Side-chain changes in a nanobody against cob(I)yrinic acid a,c-diamide adenosyltransferase

The target was cob(I)yrinic acid a,c-diamide adenosyltransferase from Acidaminococcaceae.

Target sequence: MKGYGLLQVYTGTGKGKTTAALGVAFRAAGRGAKTLVIQYMKDDPGYGEFMAAKFLPGFELKQVGRDTFVNFQDPDPIDVQMLKDGWALAKGAISSQKYDLIILDEINVALAYELLDVKETVKFLKEHLGHTEVICTGRGAPAELMEIADLITDMENKKHYFFAGIKSRDGIDH

Starting nanobody, numbered sequentially along the chain: EVQLVESGGGLVQAGGSLRLSCVASGITFDDFAFAWYRQPPGNERDWVATIRDDKTRYADSVKGRFTVSRDNAKNTLYLQMNSLEPEDTATYYCWDVDDFIWGQGTLVTVSS

Computed backbone of the complex, before any changes:
């Protein structure tokens, strides 16, 4: 895809980071672009985007994680191992240049808590993108990642129905 | 069904050379991207090299020493490893990027 190969970072405490990245993938699919989504710390095929992947040509989605919450202050070693495996997979996928767009969903929080090596990750992304666009999502994006990004969007939490007691809703929140 | 079988691992002394093979079945080999990964003892599996068509990319730690290639007629991926160092000791895996499938691995041990 002409002009692809930039790094985008979607961060902040507000809703919309993953949805915005998926929206880019949806628009890019209309141009024949191939997309890979790697969702970290997730193992739930009930997510709408997981189910939608079979209906969108050139769109692939892989989940790397368990169906449990990760305790970032004291993580289970298996969760750290899965994060590292997911990053190793991302490096292979980026270096292959097979995909026009790769979304690393929730990688920012893994970097924020240093469950992945920030300097190594930033070095790879700076040197190996080639023609593959990469979008990193998640709260707390490290300053080193943002420094090399070509686009940064910070989604601010102004108001959320979760705090009024409304639970996660099919197709909107998952 | 896609299957990947690595071979060619073994014991080699530092400074030596070794060639690994990965035979793929159940796919149209010529359109696919493949990668080599390695897992040192007690450590994580990490990326080594990628080939798509005739374009190759390498991790910094192996650049200039390792060469990935493919023989589409034999459905075989190769990793030529030269100037081996003890730090290259690992189980080496081939990876089918398109299908997200691992082989079973082949052990390389580099002794001093």
């Amino acid at each position: 895809m002409k002009g692809y190969g930039l790094l985008q970072v979607y961060t902040g405490t507000g809703k919309g980071k993953t949805t915005a990245a998926l929206g880019v993938a949806f628009r890019a699919a209309g141009r024949g672009a191939k997309t890979l989504v790697i969702q970290y710390m997730k193992d739930d095929p009930g997510y709408g985007e997981f189910m939608a992947a079979k209906f969108l040509p050139g769109f692939e989605l892989k989940q790397v994680g368990r169906d449990t919450f990760v305790n970032f202050q004291d993580p289970d070693p298996i969760d750290v191992q899965m994060l590292k495996d997911g990053w190793a997979l991302a490096k292979g996928a980026i270096s292959s240049q097979k995909y026009d767009l790769i979304i690393l969903d929730e990688i920012n929080v893994a970097l924020a808590y240093e469950l992945l090596d920030v300097k190594e990750t930033v070095k790879f992304l700076k040197e190996h993108l080639g023609h593959t666009e990469v979008i990193c999502t998640g709260r707390g994006a490290p300053a080193e990642l943002m420094e090399i990004a070509d686009l940064i969007t910070d989604m601010e939490n102004k108001k959320h129905y979760f705090f009024a007691g409304i639970k996660s809703r099919d197709g909107i929140d998952h | 069904e896609v299957q990947l079988v690595e071979s060619g691992g073994g014991l080699v002394q530092a400074g030596g050379s070794l060639r690994l093979s990965c035979v793929a079945s159940g796919i149209t080999f010529d359109d696919f991207a493949f990668a080599w990964y390695r897992q040192p003892p007690g450590n994580e599996r990490d990326w080594v090299a990628t080939i798509r068509d005739d374009k190759t990319r390498y991790a910094d730690s192996v650049k200039g020493r390792f060469t990935v290639s493919r023989d589409n007629a034999k459905n075989t991926l190769y990793l030529q490893m030269n100037s081996l160092e003890p730090e290259d000791t690992a189980t080496y895996y081939c990876w089918d990027v398109d299908d997200f499938i691992w082989g079973q691995g082949t052990l390389v041990t580099v002794s001093s």

All structures and binding effects here are computed estimates that only experiments could confirm.

Round 1 made the change Phe100Met in the nanobody's CDR3, and predicted binding was greatly reduced. In the starting design, which served as the baseline, Phe100 rested against Leu36 on a target strand. With methionine, the nanobody could not be placed reliably, suggesting that a flexible chain was a poor substitute for the flat ring.

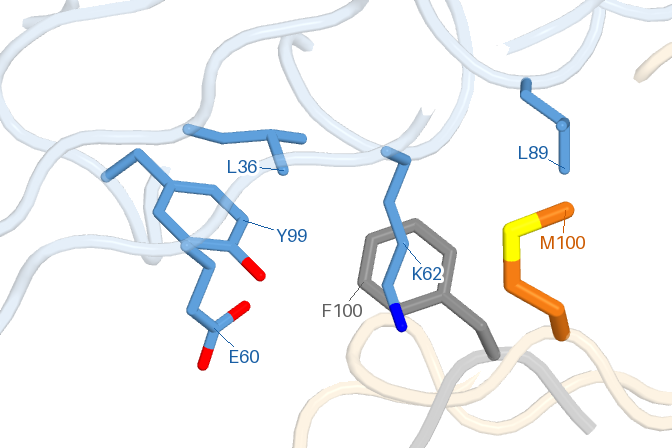
Phe100Met is overlaid on the earlier design's pose near target Leu36, Lys62 and Leu89, with the old side chain gray, the new one orange and target residues blue. In every panel, a dashed line is a polar contact in that particular model; the text counts only contacts that most of the models share.

Round 2 tried Arg52Lys in CDR2, which was far inferior by the score. Arg52 had hydrogen-bonded to the backbone of target Gln97 and lain against Gln97 and Lys98. Lysine kept the positive charge but gave no dependable pose, so charge alone seemed insufficient.

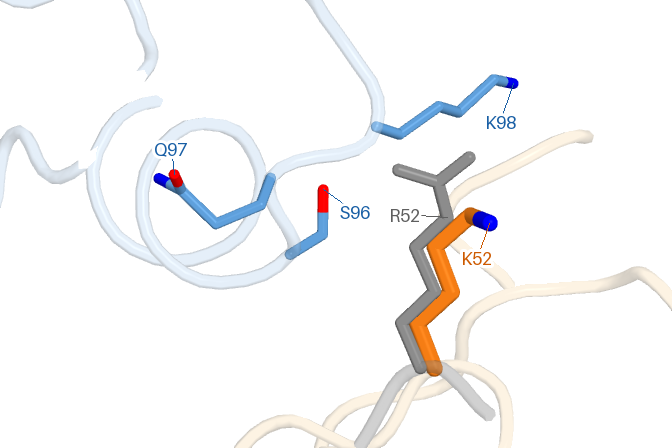
Arg52Lys is shown beside target Ser96, Gln97 and Lys98.

In round 3, Phe100Tyr was predicted to diminish binding. Tyrosine adds only a hydroxyl to the ring that touched target Leu36. That polar group may have been awkward to accommodate, but the modelled complex was too uncertain to tell.

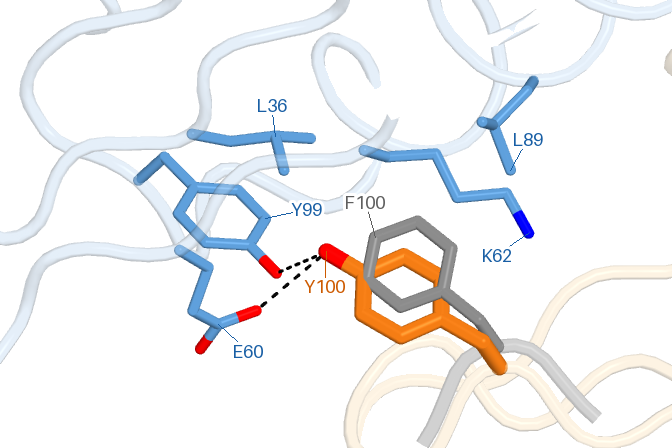
Phe100Tyr is shown near target Leu36, Lys62 and Leu89.

Round 4 introduced Val97Gly in CDR3 and sharply reduced predicted binding. Valine had sat against target Ser96, at the end of a helix, and the variant had no trustworthy placement. Glycine removes the side chain and loosens the backbone, and either effect could have been responsible.

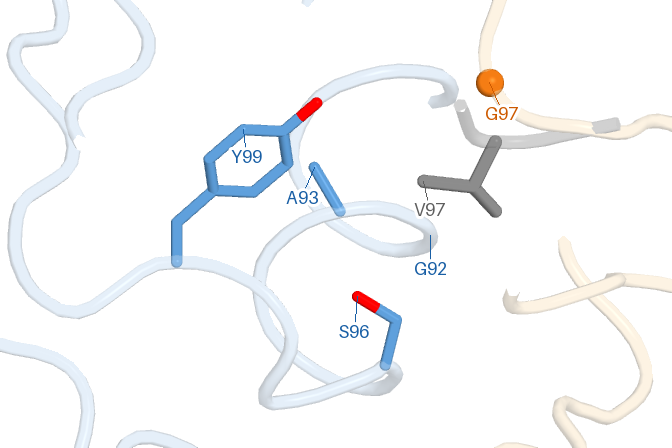
Val97Gly is overlaid on the earlier design's pose near target Gly92, Ala93 and Ser96.

Arg52Leu, in round 5, was far inferior to the baseline by the score. Leucine's side chain cannot reproduce arginine's hydrogen bond to the backbone of target Gln97. This was a plausible cause, though no reliable pose emerged to support it.

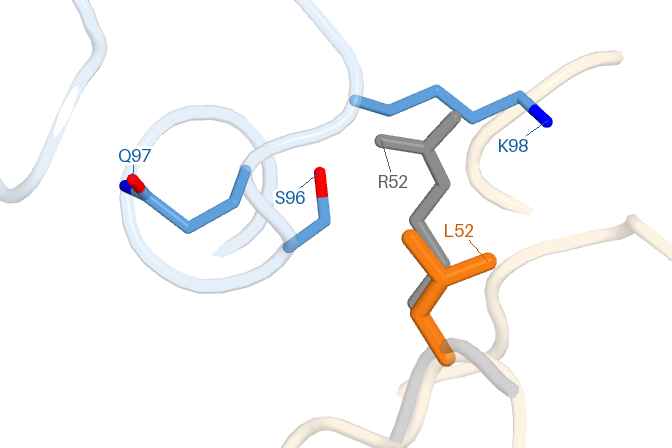
Arg52Leu is shown beside target Ser96, Gln97 and Lys98.

In round 6, Phe100Trp was predicted to boost binding greatly. Where phenylalanine had touched target Leu36, tryptophan also reached Lys62 and Leu89. Its larger double ring apparently bridged the target's strands and the neighboring helix, outweighing the loss of a salt bridge between nanobody Glu44 and target Lys84. This variant became the baseline.

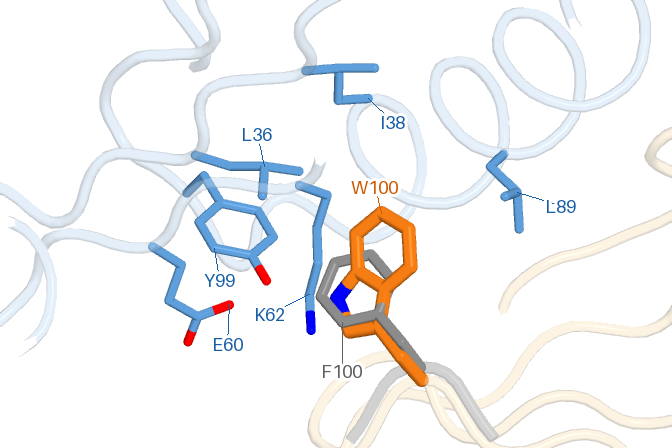
Phe100Trp is shown near target Leu36, Lys62 and Leu89.

Round 7 tested Val97His, and predicted binding was much reduced. Histidine kept valine's contact with target Ser96, added contacts with Gly92 and Ala93, and hydrogen-bonded to the Gly92 backbone, while its own backbone bonded to target Lys98. However, nanobody Trp95 lost its contact with Gly92, and Trp100 its contact with target Leu89. The bulkier residue may have made its gains by displacing more valuable packing.

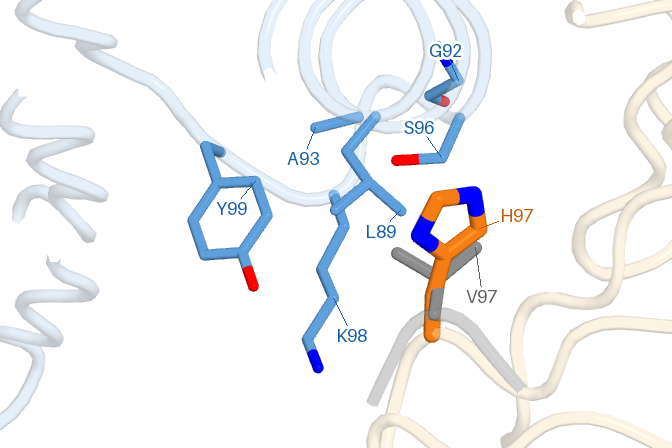
Val97His is shown with target Gly92, Ala93, Ser96 and Lys98.

Round 8 made the CDR2 change Tyr58Glu, which left predicted binding essentially unchanged. Both residues only grazed target His128. Elsewhere, nanobody Glu44 regained its salt bridge with target Lys84, while nanobody Arg52 came near the similarly charged target Lys34. These shifts may have offset each other, and the change was not kept.

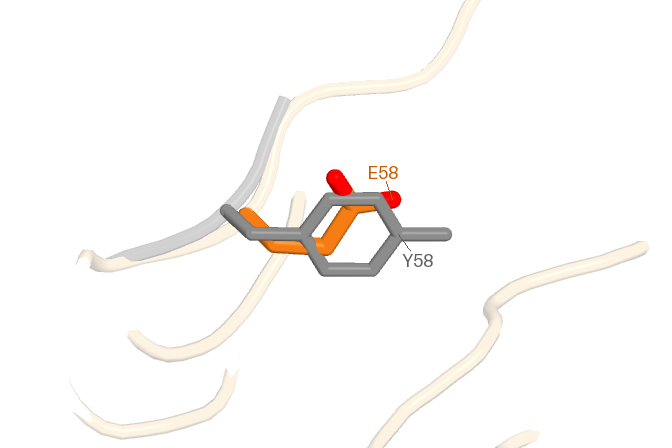
Tyr58Glu is shown with no target residue close enough to draw.

With Tyr58Leu in round 9, the design was about level with the baseline by the score. Leucine likewise just brushed target His128, and the returning Glu44 salt bridge brought no evident benefit. Position 58 seemed too peripheral to matter much, and tyrosine stayed.

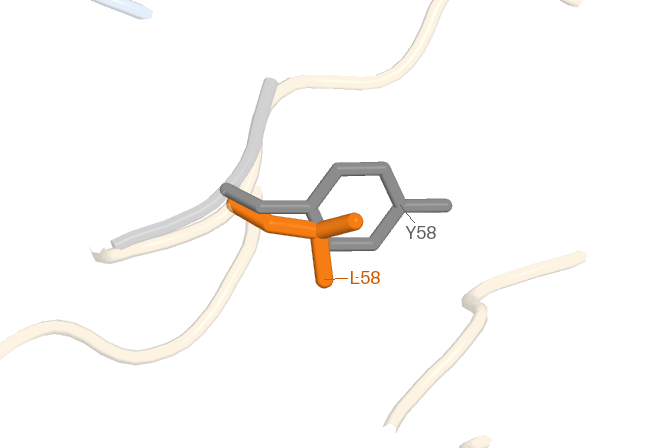
Tyr58Leu is shown without target residues, as none lies near enough.

Round 10 tried Trp100Glu, which was predicted to diminish binding severely. Tryptophan's contacts with target Leu36, Lys62 and Leu89 gave way to an uncertain pose. Although glutamate might in principle pair with the lysine, a small charged group probably suited the two leucines poorly.

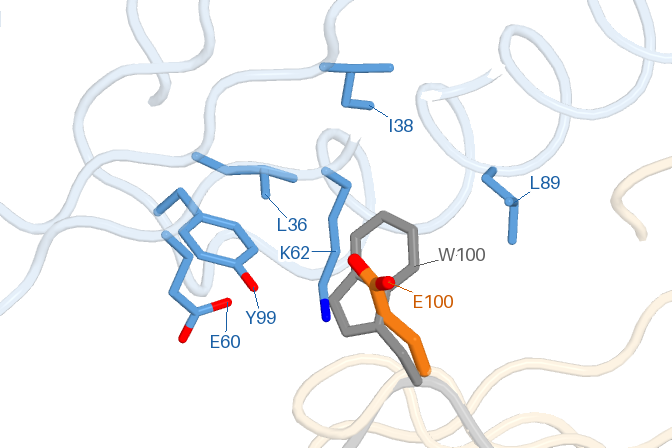
Trp100Glu is overlaid on the earlier design's pose near target Leu36, Lys62 and Leu89.

Round 11 tried Arg52Asn, and predicted binding was improved. Arginine's hydrogen bond to the backbone of target Gln97 was replaced by one from asparagine to the backbone of Ser96. Target Lys98 gained a hydrogen bond with the backbone of Asp31 and a contact with Ala33, both in CDR1, while losing its packing against nanobody Asp98. A short, neutral, polar residue may have let CDR1 approach the lysine while still anchoring CDR2. The baseline now carried Arg52Asn/Phe100Trp.

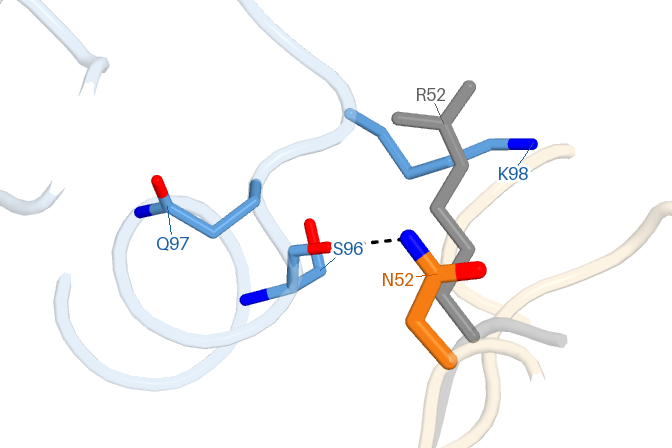
Arg52Asn is shown beside target Ser96, Gln97 and Lys98.

In round 12, Lys55Asn in CDR2 left predicted binding about the same. Lysine had made no consistent contact with the target, and asparagine only skimmed its Gln97. There was apparently little to gain or lose, and the change was not adopted.

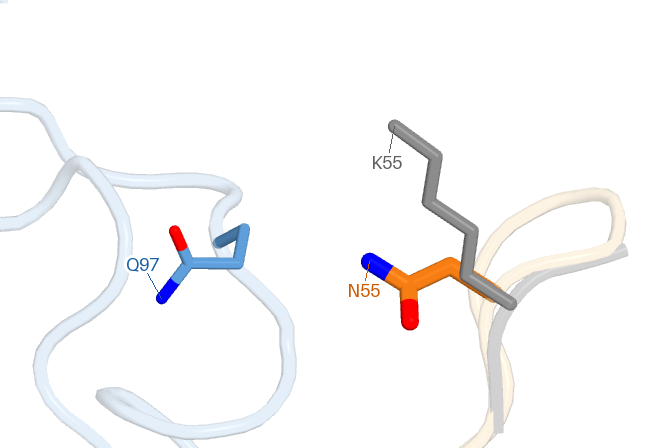
Lys55Asn is shown near target Gln97.

Round 13 introduced Asp98Asn in CDR3, which was inferior by the score. Aspartate had formed a salt bridge with target Lys98. Asparagine instead lay against that lysine and bonded to it through its own backbone, while nanobody Asp31 and Ala33 lost their hold on it. Since the two side chains are similar in size, the missing charge was the likely cause.

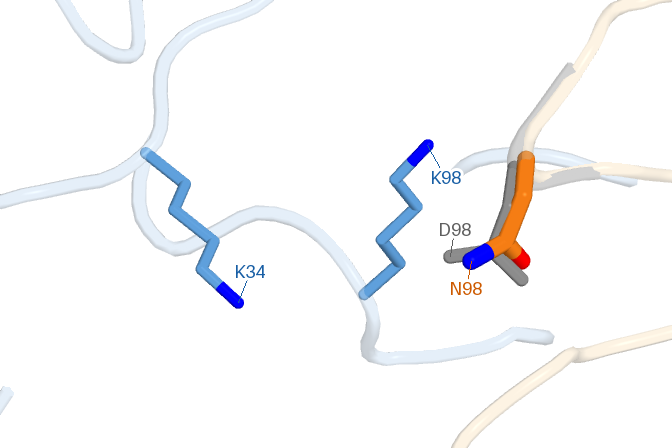
Asp98Asn is shown with target Lys34 and Lys98.

Asp98Ser followed in round 14 and greatly reduced predicted binding. Serine made a hydrogen bond to target Lys98 in place of the salt bridge. A neutral partner again appeared inadequate, and serine's shorter reach may explain the larger penalty.

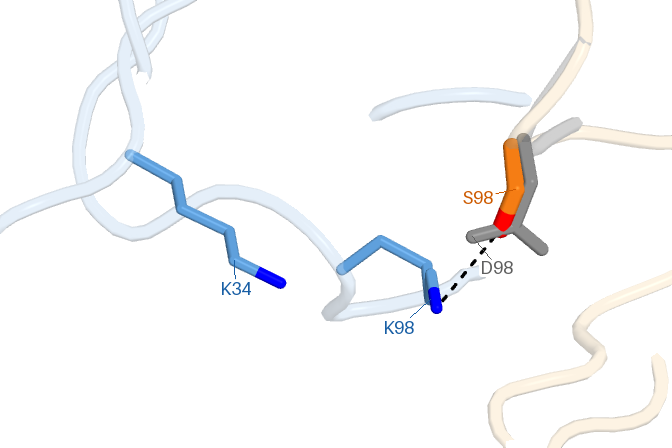
Asp98Ser is shown with target Lys34 and Lys98.

In round 15, Asn52Pro was predicted to diminish binding. Proline touched target Ser96 but could not donate the hydrogen bond that asparagine had made to its backbone. Losing that bond probably mattered, although proline's rigidity could also have strained CDR2.

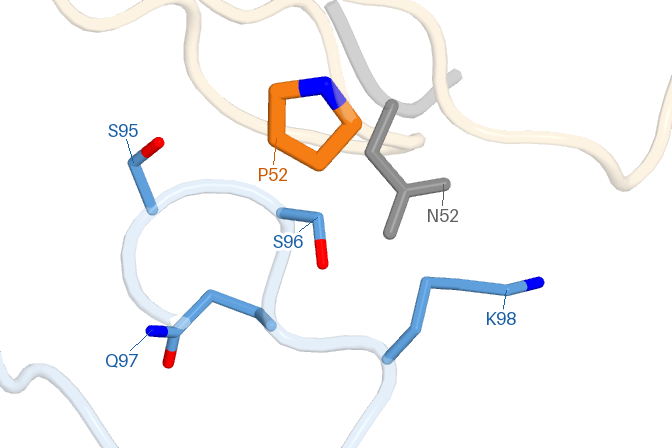
Asn52Pro is shown beside target Ser95, Ser96, Gln97 and Lys98.

Round 16 tested Trp95Leu in CDR3, and predicted binding was reduced. Tryptophan had covered Leu89 and Gly92 on the target helix, whereas leucine made no lasting contact, presumably being too short. Nanobody Trp100 gained packing against target Ala93 and Tyr99, but nanobody Glu44 and Arg57 lost theirs against target Gln81 and His128, respectively.

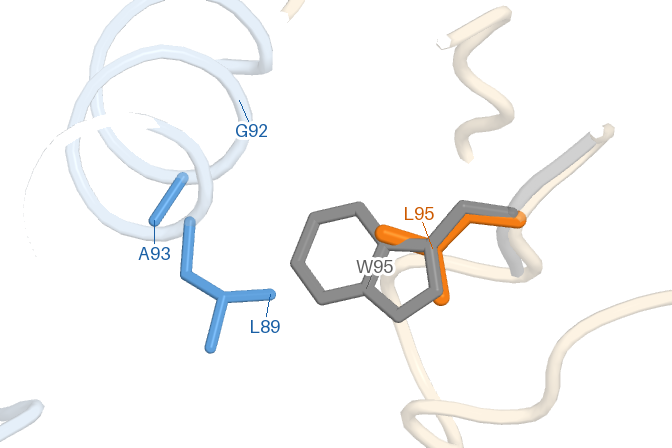
Trp95Leu is shown with target Leu89, Gly92 and Ala93.

Trp100Leu, in round 17, was far inferior by the score. In this baseline, tryptophan contacted target Leu36, Lys62 and Leu89 and also hydrogen-bonded to Tyr99. Leucine merely grazed target Leu36, Glu60 and Tyr99, and nanobody Trp102 lost touch with Leu89. New contacts from nanobody Trp95 to target Ala93 and from the Val97 backbone to Tyr99 did not compensate. Hydrophobicity without a broad ring seemed insufficient.

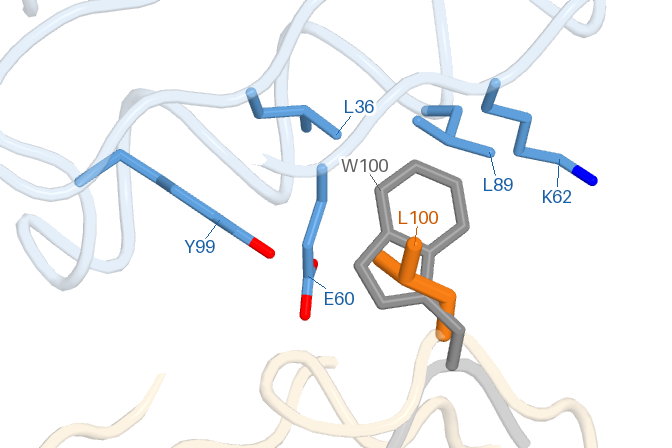
Trp100Leu is shown near target Leu36, Glu60, Lys62, Leu89 and Tyr99.

The best design overall was Arg52Asn/Phe100Trp, which was far superior to the starting nanobody by the score and had a confidently modelled interface.

Final sequence: EVQLVESGGGLVQAGGSLRLSCVASGITFDDFAFAWYRQPPGNERDWVATINDDKTRYADSVKGRFTVSRDNAKNTLYLQMNSLEPEDTATYYCWDVDDWIWGQGTLVTVSS

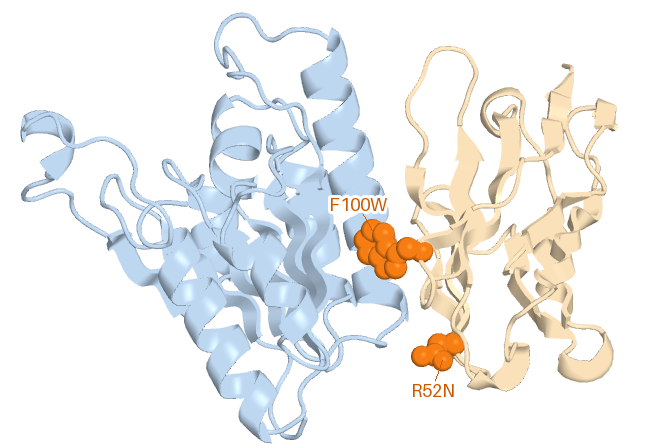
The whole final complex is shown with the target pale blue, the nanobody pale orange and the Arg52Asn/Phe100Trp side chains as orange spheres.

The predictions favored a binder that covered the target's helix around Leu89, and the adjacent strands, with large aromatic side chains. Tryptophan was the best residue tried at nanobody position 100 and was preferred to leucine at 95, while compact valine suited 97. Around target Ser96 and Lys98 the preferences were polar: a short, neutral hydrogen-bond donor at nanobody position 52 and a negative charge at 98. Positions 55 and 58 were indifferent to the changes tried.

Other nanobody residues supported the modelled interface but were never varied. Tyr37, Trp47, Thr50 and Trp102 lay along the same helix, Arg57 reached target His128, and Glu44, Asp46 and Asp60 paired with target Lys84, Lys91 and Lys123, respectively. At the positions tested, the predictions argued against smaller or charged residues at 100, leucine at 95, glycine or histidine at 97, a neutral residue at 98, and lysine, leucine or proline at 52.